Side-chain requirements for a minibinder to ribonuclease P protein component 4

The helical face of archaeal ribonuclease P protein component 4 presents a mixed chemical problem. Aliphatic and aromatic side chains lie among lysines and arginines, so a partner must cover nonpolar surface while accommodating the positive charges around it. The partner considered here is a 68-residue minibinder.

Target sequence: MKHAKWQQIALERIYRLFELAQQELEKHPQRSKRYVNIALEISKKARARIPDELKTSYCKSCHAYLADGKNADVKKIGRITFVKCRGCGFERKTGRKRGGSEKNGHN

Starting binder sequence: NQKRKVSKRELRRIKREARREFKEAGPEDPIEAELLAFKYFMYLNKNYGIEDADVLMELLAVAHEVAQ

Predicted starting complex, target first:
Amino acid sequence: MKHAKWQQIALERIYRLFELAQQELEKHPQRSKRYVNIALEISKKARARIPDELKTSYCKSCHAYLADGKNADVKKIGRITFVKCRGCGFERKTGRKRGGSEKNGHN
Amino acid sequence: NQKRKVSKRELRRIKREARREFKEAGPEDPIEAELLAFKYFMYLNKNYGIEDADVLMELLAVAHEVAQ
């Protein structure tokens, strides 16, 4: 999807907020979570999707920034990445499940 | 509609109104102020069709001023 220039600005701020969230995770975890929350709100307001590379860096349930080995457990099995948030226990998987398959139920 | 560039006079009015709105909201730090700028820009986009990225950059600057 193409982005308007103001959506590109939003994406740049989202990347910066995730960097800040990572930097603050250990000493100021509440500030870290707040930065993730603000990034998600910017994404919603600007209609600029969170980049795929950042989708495993936060918990969709509690919005904590996730760092493997610190507050999250990340495992890769084949093409699927499993992420567990240690803080709230939420688990999810992401990644390619089935590629190249015909679209089921072409409507 | 069509994208339009905001005149300097119109931009001054937008910034004045935004500054009032942001001060009333009272953001706690510059990061929360940025969210206010995006909210206000989307209000302008929806109601007046403004898509000029320079307007957003100016709103971000106003928001940072208010949060100091």
């Amino acid at each position: 999807m193409k982005h308007a220039k103001w959506q590109q600005i939003a994406l740049e701020r989202i990347y910066r907020l995730f960097e800040l969230a990572q930097q603050e995770l250990e000493k100021h975890p509440q500030r870290s979570k707040r930065y993730v929350n603000i990034a998600l709100e910017i994404s919603k307001k600007a209609r600029a999707r969170i980049p795929d590379e950042l989708k495993t860096s936060y918990c969709k349930s509690c919005h904590a920034y996730l760092a493997d080995g610190k507050n999250a457990d990340v495992k890769k099995i084949g093409r699927i990445t499993f992420v567990k948030c240690r803080g709230c226990g939420f688990e999810r998987k992401t990644g390619r499940k089935r590629g190249g398959s015909e679209k089921n139920g072409h409507n | 509609n069509q994208k339009r560039k905001v005149s300097k006079r119109e931009l001054r009015r937008i910034k004045r109104e935004a500054r009032r709105e942001f001060k009333e909201a009272g953001p706690e730090d510059p990061i929360e102020a940025e969210l206010l700028a995006f909210k206000y820009f989307m209000y302008l986009n929806k109601n007046y069709g403004i898509e000029d990225a320079d307007v957003l950059m100016e709103l971000l600057a106003v928001a940072h001023e208010v949060a100091q």

All structures and binding effects below are model predictions, and experiments might show otherwise.

In the starting complex, binder helix 2 runs along the target from R34 and Y35, past I38 and I42, to W6, while helix 3 meets target K5, W6 and I9. Each design carries one or two substitutions in the parent, meaning the best binder up to that point.

1. E24K leaves predicted binding essentially unchanged. Neither glutamate nor lysine at this helix 1 position makes a stable contact with the target, which probably explains why the charge reversal is tolerated. The parent is retained.

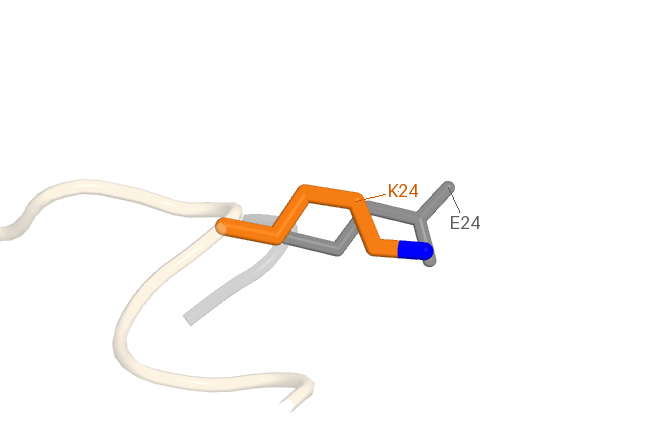
E24K, with no target residue near enough to draw; in the close-ups, old side chains are gray, new ones orange and target residues blue. These views use one predicted model apiece and draw its polar contacts as dashes; the text goes by what most predictions agree on, which may be fewer bonds.

2. With E28D, predicted binding stays about level. The loop glutamate only grazes target R34, and the shorter aspartate has no persistent partner. Although binder A53 gains contact with target W6, there is no net benefit, and E28 stays.

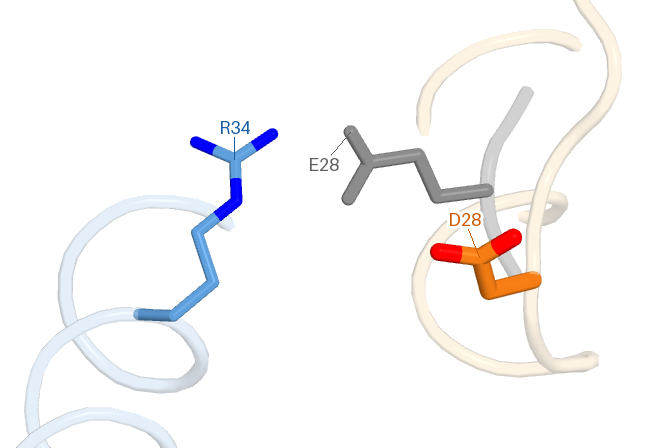
E28D beside target R34.

3. L35K makes predicted binding far weaker. In the parent, this helix 2 leucine rests against target E41 and I42. The variant has no reliable pose, so its contacts cannot be described. Lysine might seem a partner for E41, but placing a charge against nonpolar surface is plausibly too costly. Leucine is kept.

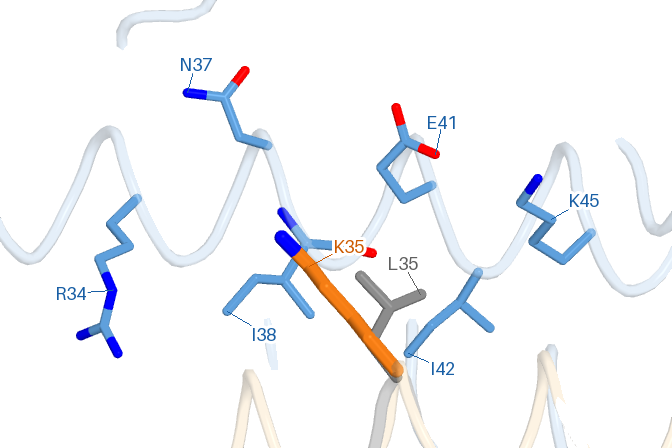
L35K laid onto the parent's pose, with target R34, I38, E41, I42 and K45.

4. M42F and M57K together give stronger predicted binding. On helix 2, F42 keeps the methionine's contacts with target W6 and K45 and also reaches A46. On helix 3, K57 lies against target I9, as M57 did. A rigid aromatic ring may fill the space beside W6 more fully, but neither substitution is tested alone. This design becomes the parent.

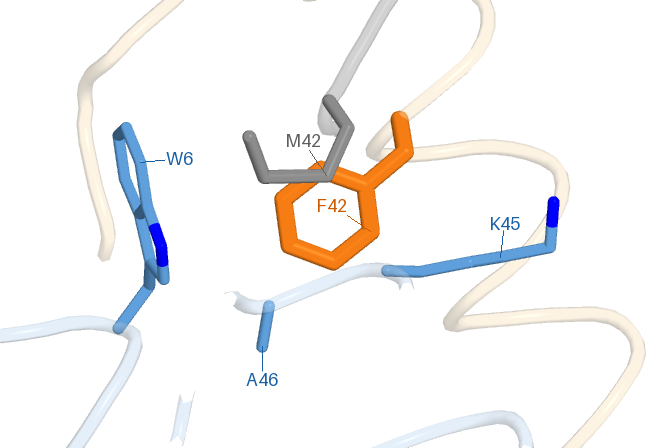
M42F with target W6, K45 and A46.

5. Under L35V, predicted binding is much weaker. Valine touches target I38 and E41, just as leucine does in this parent. Elsewhere, binder I31 loses target L20 and binder F38 gains target A46. The shorter, β-branched side chain may seat the helix differently, though the contacts alone do not explain so large a loss. It is rejected.

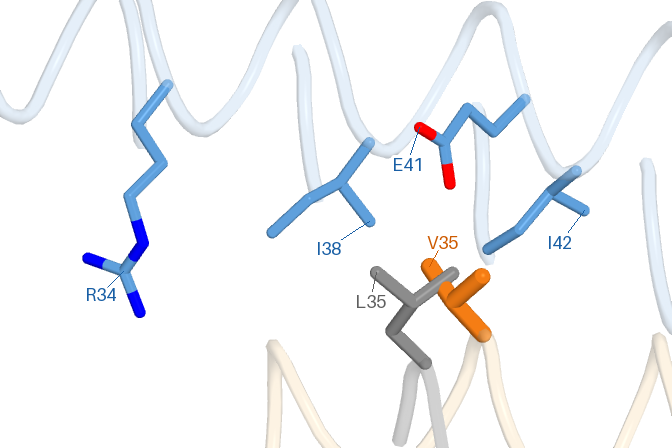
L35V among target R34, I38, E41 and I42.

6. K57E has little effect on predicted binding. The glutamate maintains contact with target I9 and adds a salt bridge to target R13, while binder E32 packs against target R34. Either charge appears acceptable at position 57, and an added ion pair need not bring a gain. K57 remains.

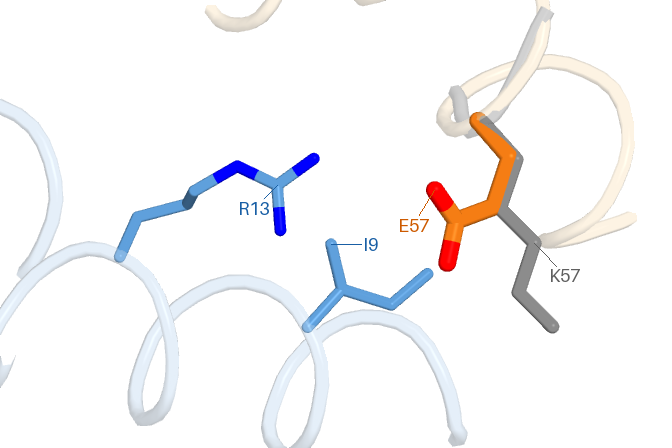
K57E with target I9 and R13.

7. Combining E32D with L60Y yields far weaker predicted binding. D32, on helix 2, preserves the salt bridge to target R34. On helix 3, L60 only brushes target I9 and R13, whereas Y60 packs against R13. The shorter acid or the bulkier ring could strain the fit, but the contacts identify no cause. Both are discarded.

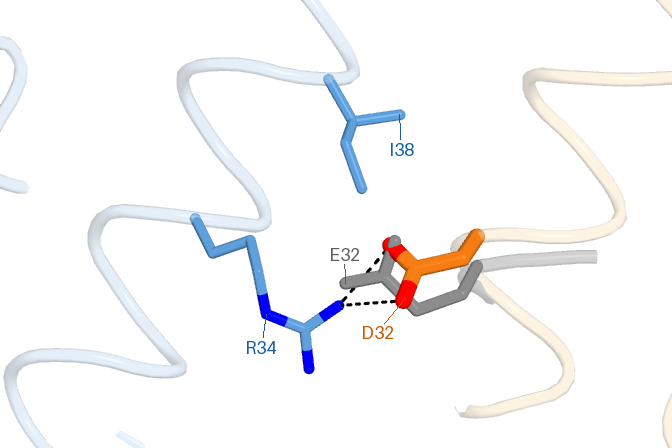
E32D near target R34 and I38.

8. H64R strengthens predicted binding. The helix 3 histidine makes only marginal contact with target R13, and the arginine places its own positive charge close to that residue. This would ordinarily be repulsive, so the contacts do not account for the gain. Arginine's greater helix propensity is one possible contribution. The parent now includes R64.

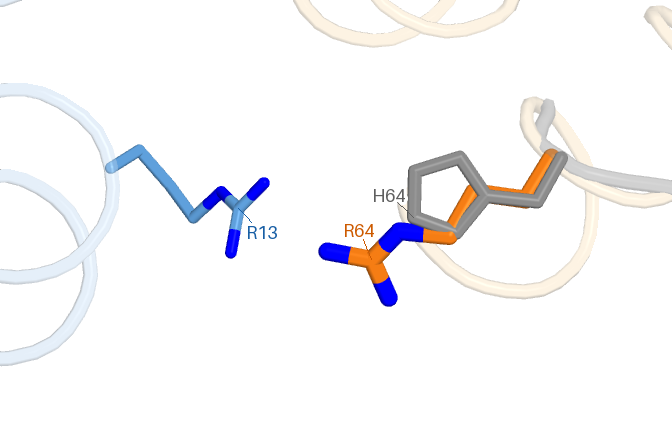
H64R beside target R13.

9. For E51A, predicted binding is comparable to the parent's. The loop glutamate forms a salt bridge with target K2 and lies against target W6; alanine loses the bridge and scarcely reaches the ring. These peripheral contacts seem to contribute little, and the parent stands.

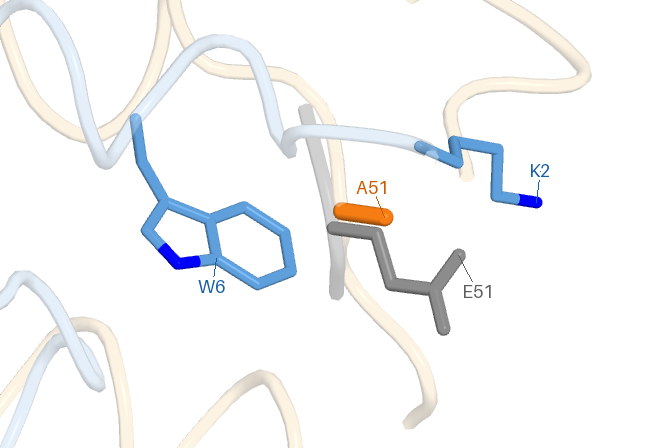
E51A with target K2 and W6.

10. L35I paired with R64Y makes predicted binding much weaker. Isoleucine retains leucine's contact with target I38, and Y64 replaces the like-charge approach to target R13 with a hydrogen bond, but binder K39 loses target K45. The valine result casts suspicion on β-branching at position 35, although the loss of R64 may also matter. Neither substitution is adopted.

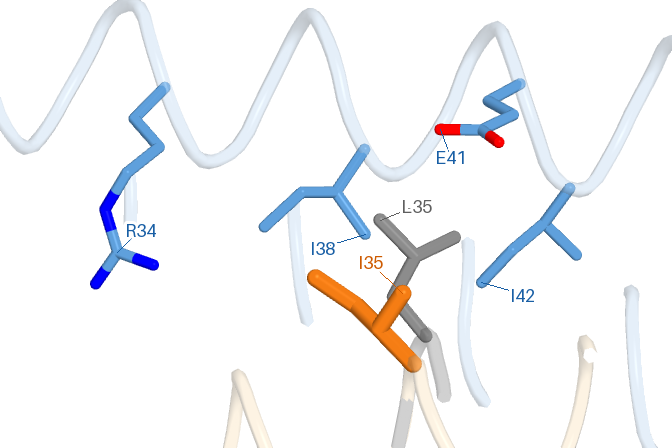
L35I with target R34, I38, E41 and I42.

11. When E32H accompanies F42W, predicted binding is weaker. Histidine gives up the salt bridge to target R34 and makes only slight contact there. Tryptophan keeps target K45 but loses W6 and A46, while binder F38 picks up target I9. Either the missing ion pair or the altered ring packing could be responsible, and the parent is unchanged.

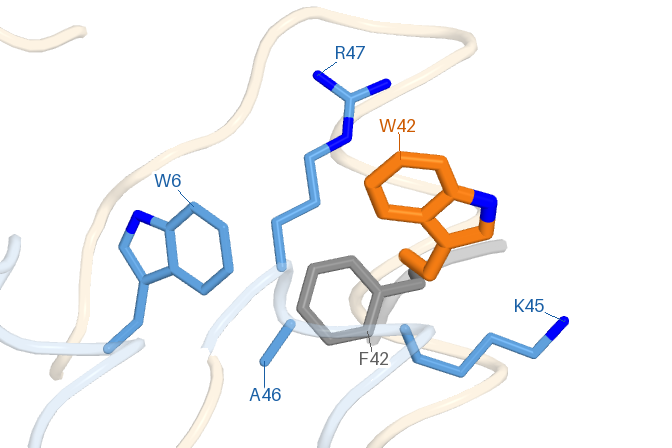
F42W with target W6, K45, A46 and R47.

12. L35S with F42W results in far weaker predicted binding. The small, polar serine merely skims target I38 and E41, where leucine packed on I38, and binder K39 again loses target K45. This time W42 retains the phenylalanine's contacts with target W6, K45 and A46. Reduced nonpolar packing at position 35 is therefore the likelier cause, though it is not isolated. The pair is dropped.

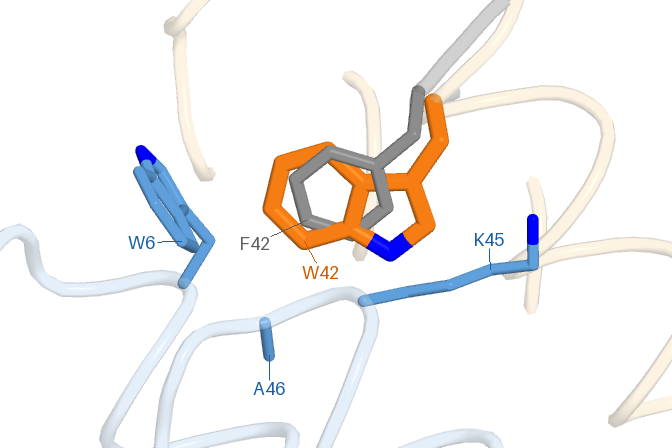
F42W next to target W6, K45 and A46.

13. With E34Q and F38N, predicted binding becomes far weaker. In the parent's helix 2, E34 pairs with target R13, and F38 sits against target A10, R13 and I42. The variant cannot be placed with confidence. Removing both a charge and a central aromatic ring presumably undermines this region, but their shares cannot be separated. E34 and F38 are preserved.

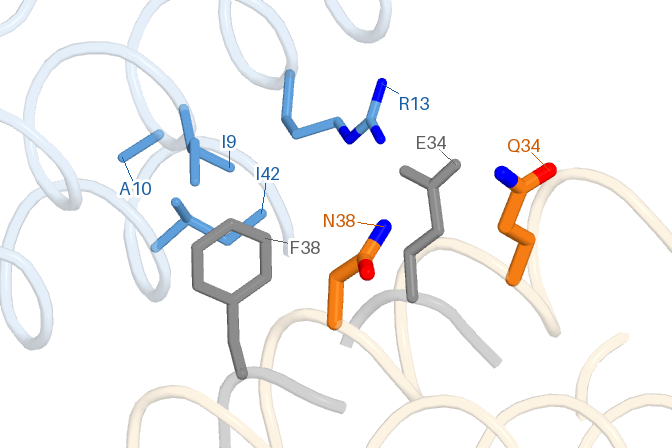
F38N and E34Q with target I9, A10, R13 and I42.

14. L56Y leads to much weaker predicted binding. Leucine on helix 3 fits against target W6 and I9, whereas the tyrosine variant has no dependable pose. The space may be too confined for a larger ring bearing a hydroxyl group. L56 is carried forward.

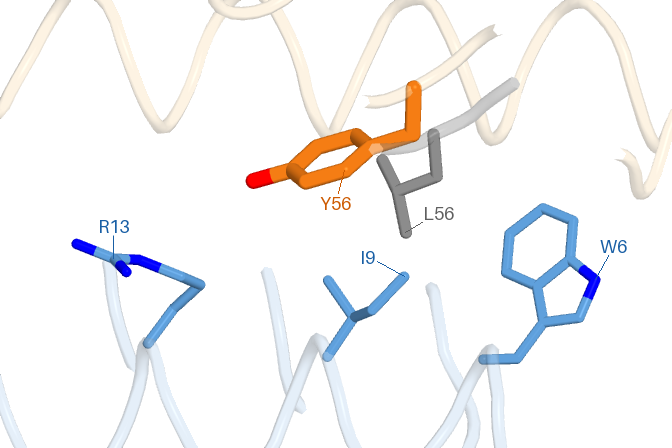
L56Y with target W6, I9 and R13.

15. Predicted binding hardly shifts with E51Y. Tyrosine lies against target W6, as glutamate does, but forfeits the salt bridge to target K2. Together with the alanine result, this suggests a loop position tolerant of both size and charge. The parent keeps E51.

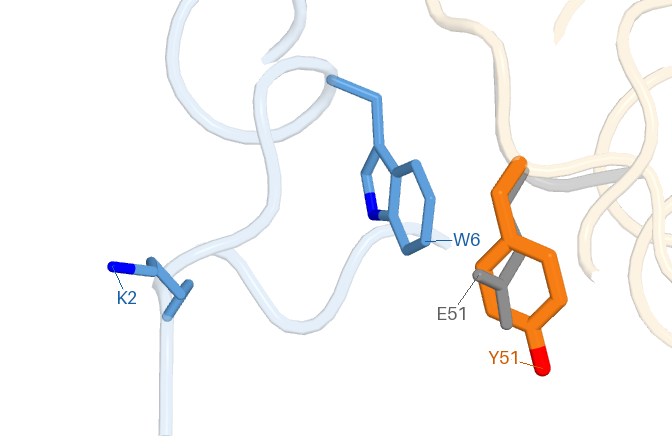
E51Y beside target K2 and W6.

16. I31P produces stronger predicted binding. Proline maintains isoleucine's contacts with target L17 and Y35 but gives up L20. Nearby, binder D29 packs against target Y35 and recovers the salt bridge to R34 seen in the starting complex. Position 31 lies at the beginning of helix 2, where proline is readily accommodated and may steady the preceding loop. The substitution is adopted.

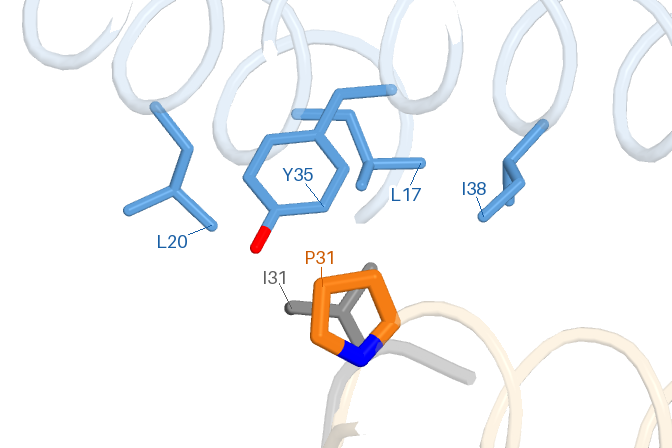
I31P with target L17, L20, Y35 and I38.

Design 16 is the best overall. It carries I31P, M42F, M57K and H64R, its interface is modelled with confidence, and its predicted binding is far stronger than that of the starting binder.

Final binder sequence: NQKRKVSKRELRRIKREARREFKEAGPEDPPEAELLAFKYFFYLNKNYGIEDADVLKELLAVAREVAQ

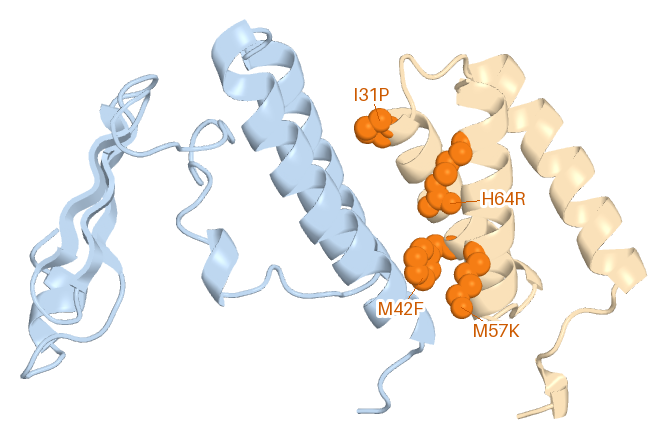
The final complex, with the target pale blue, the binder pale orange and side chains that differ from the start shown as orange spheres.

For this target, the predictions favor a closely fitted nonpolar core. Binder position 35 calls for leucine against target I38 and E41, since every design with a charged, polar or β-branched replacement fares much worse. Position 56 likewise prefers leucine to tyrosine beside target W6 and I9. Phenylalanine occupies position 38, against target A10, R13 and I42, and position 42, against target W6, K45 and A46, although the evidence for both comes from paired substitutions. The untested binder F41 also covers W6.

Around this core, the favored design directs the acids E28, D29 and E32 toward target R34, and E34 toward target R13. Proline suits position 31, beside target L17 and Y35, and arginine is preferred to histidine at 64 despite the neighboring positive charge. Binder positions 24, 28, 51 and 57 tolerate the alternatives tried. The predictions argue against changing the shape or polarity of the core leucines, and against assuming that an additional salt bridge or hydrogen bond will by itself improve a design.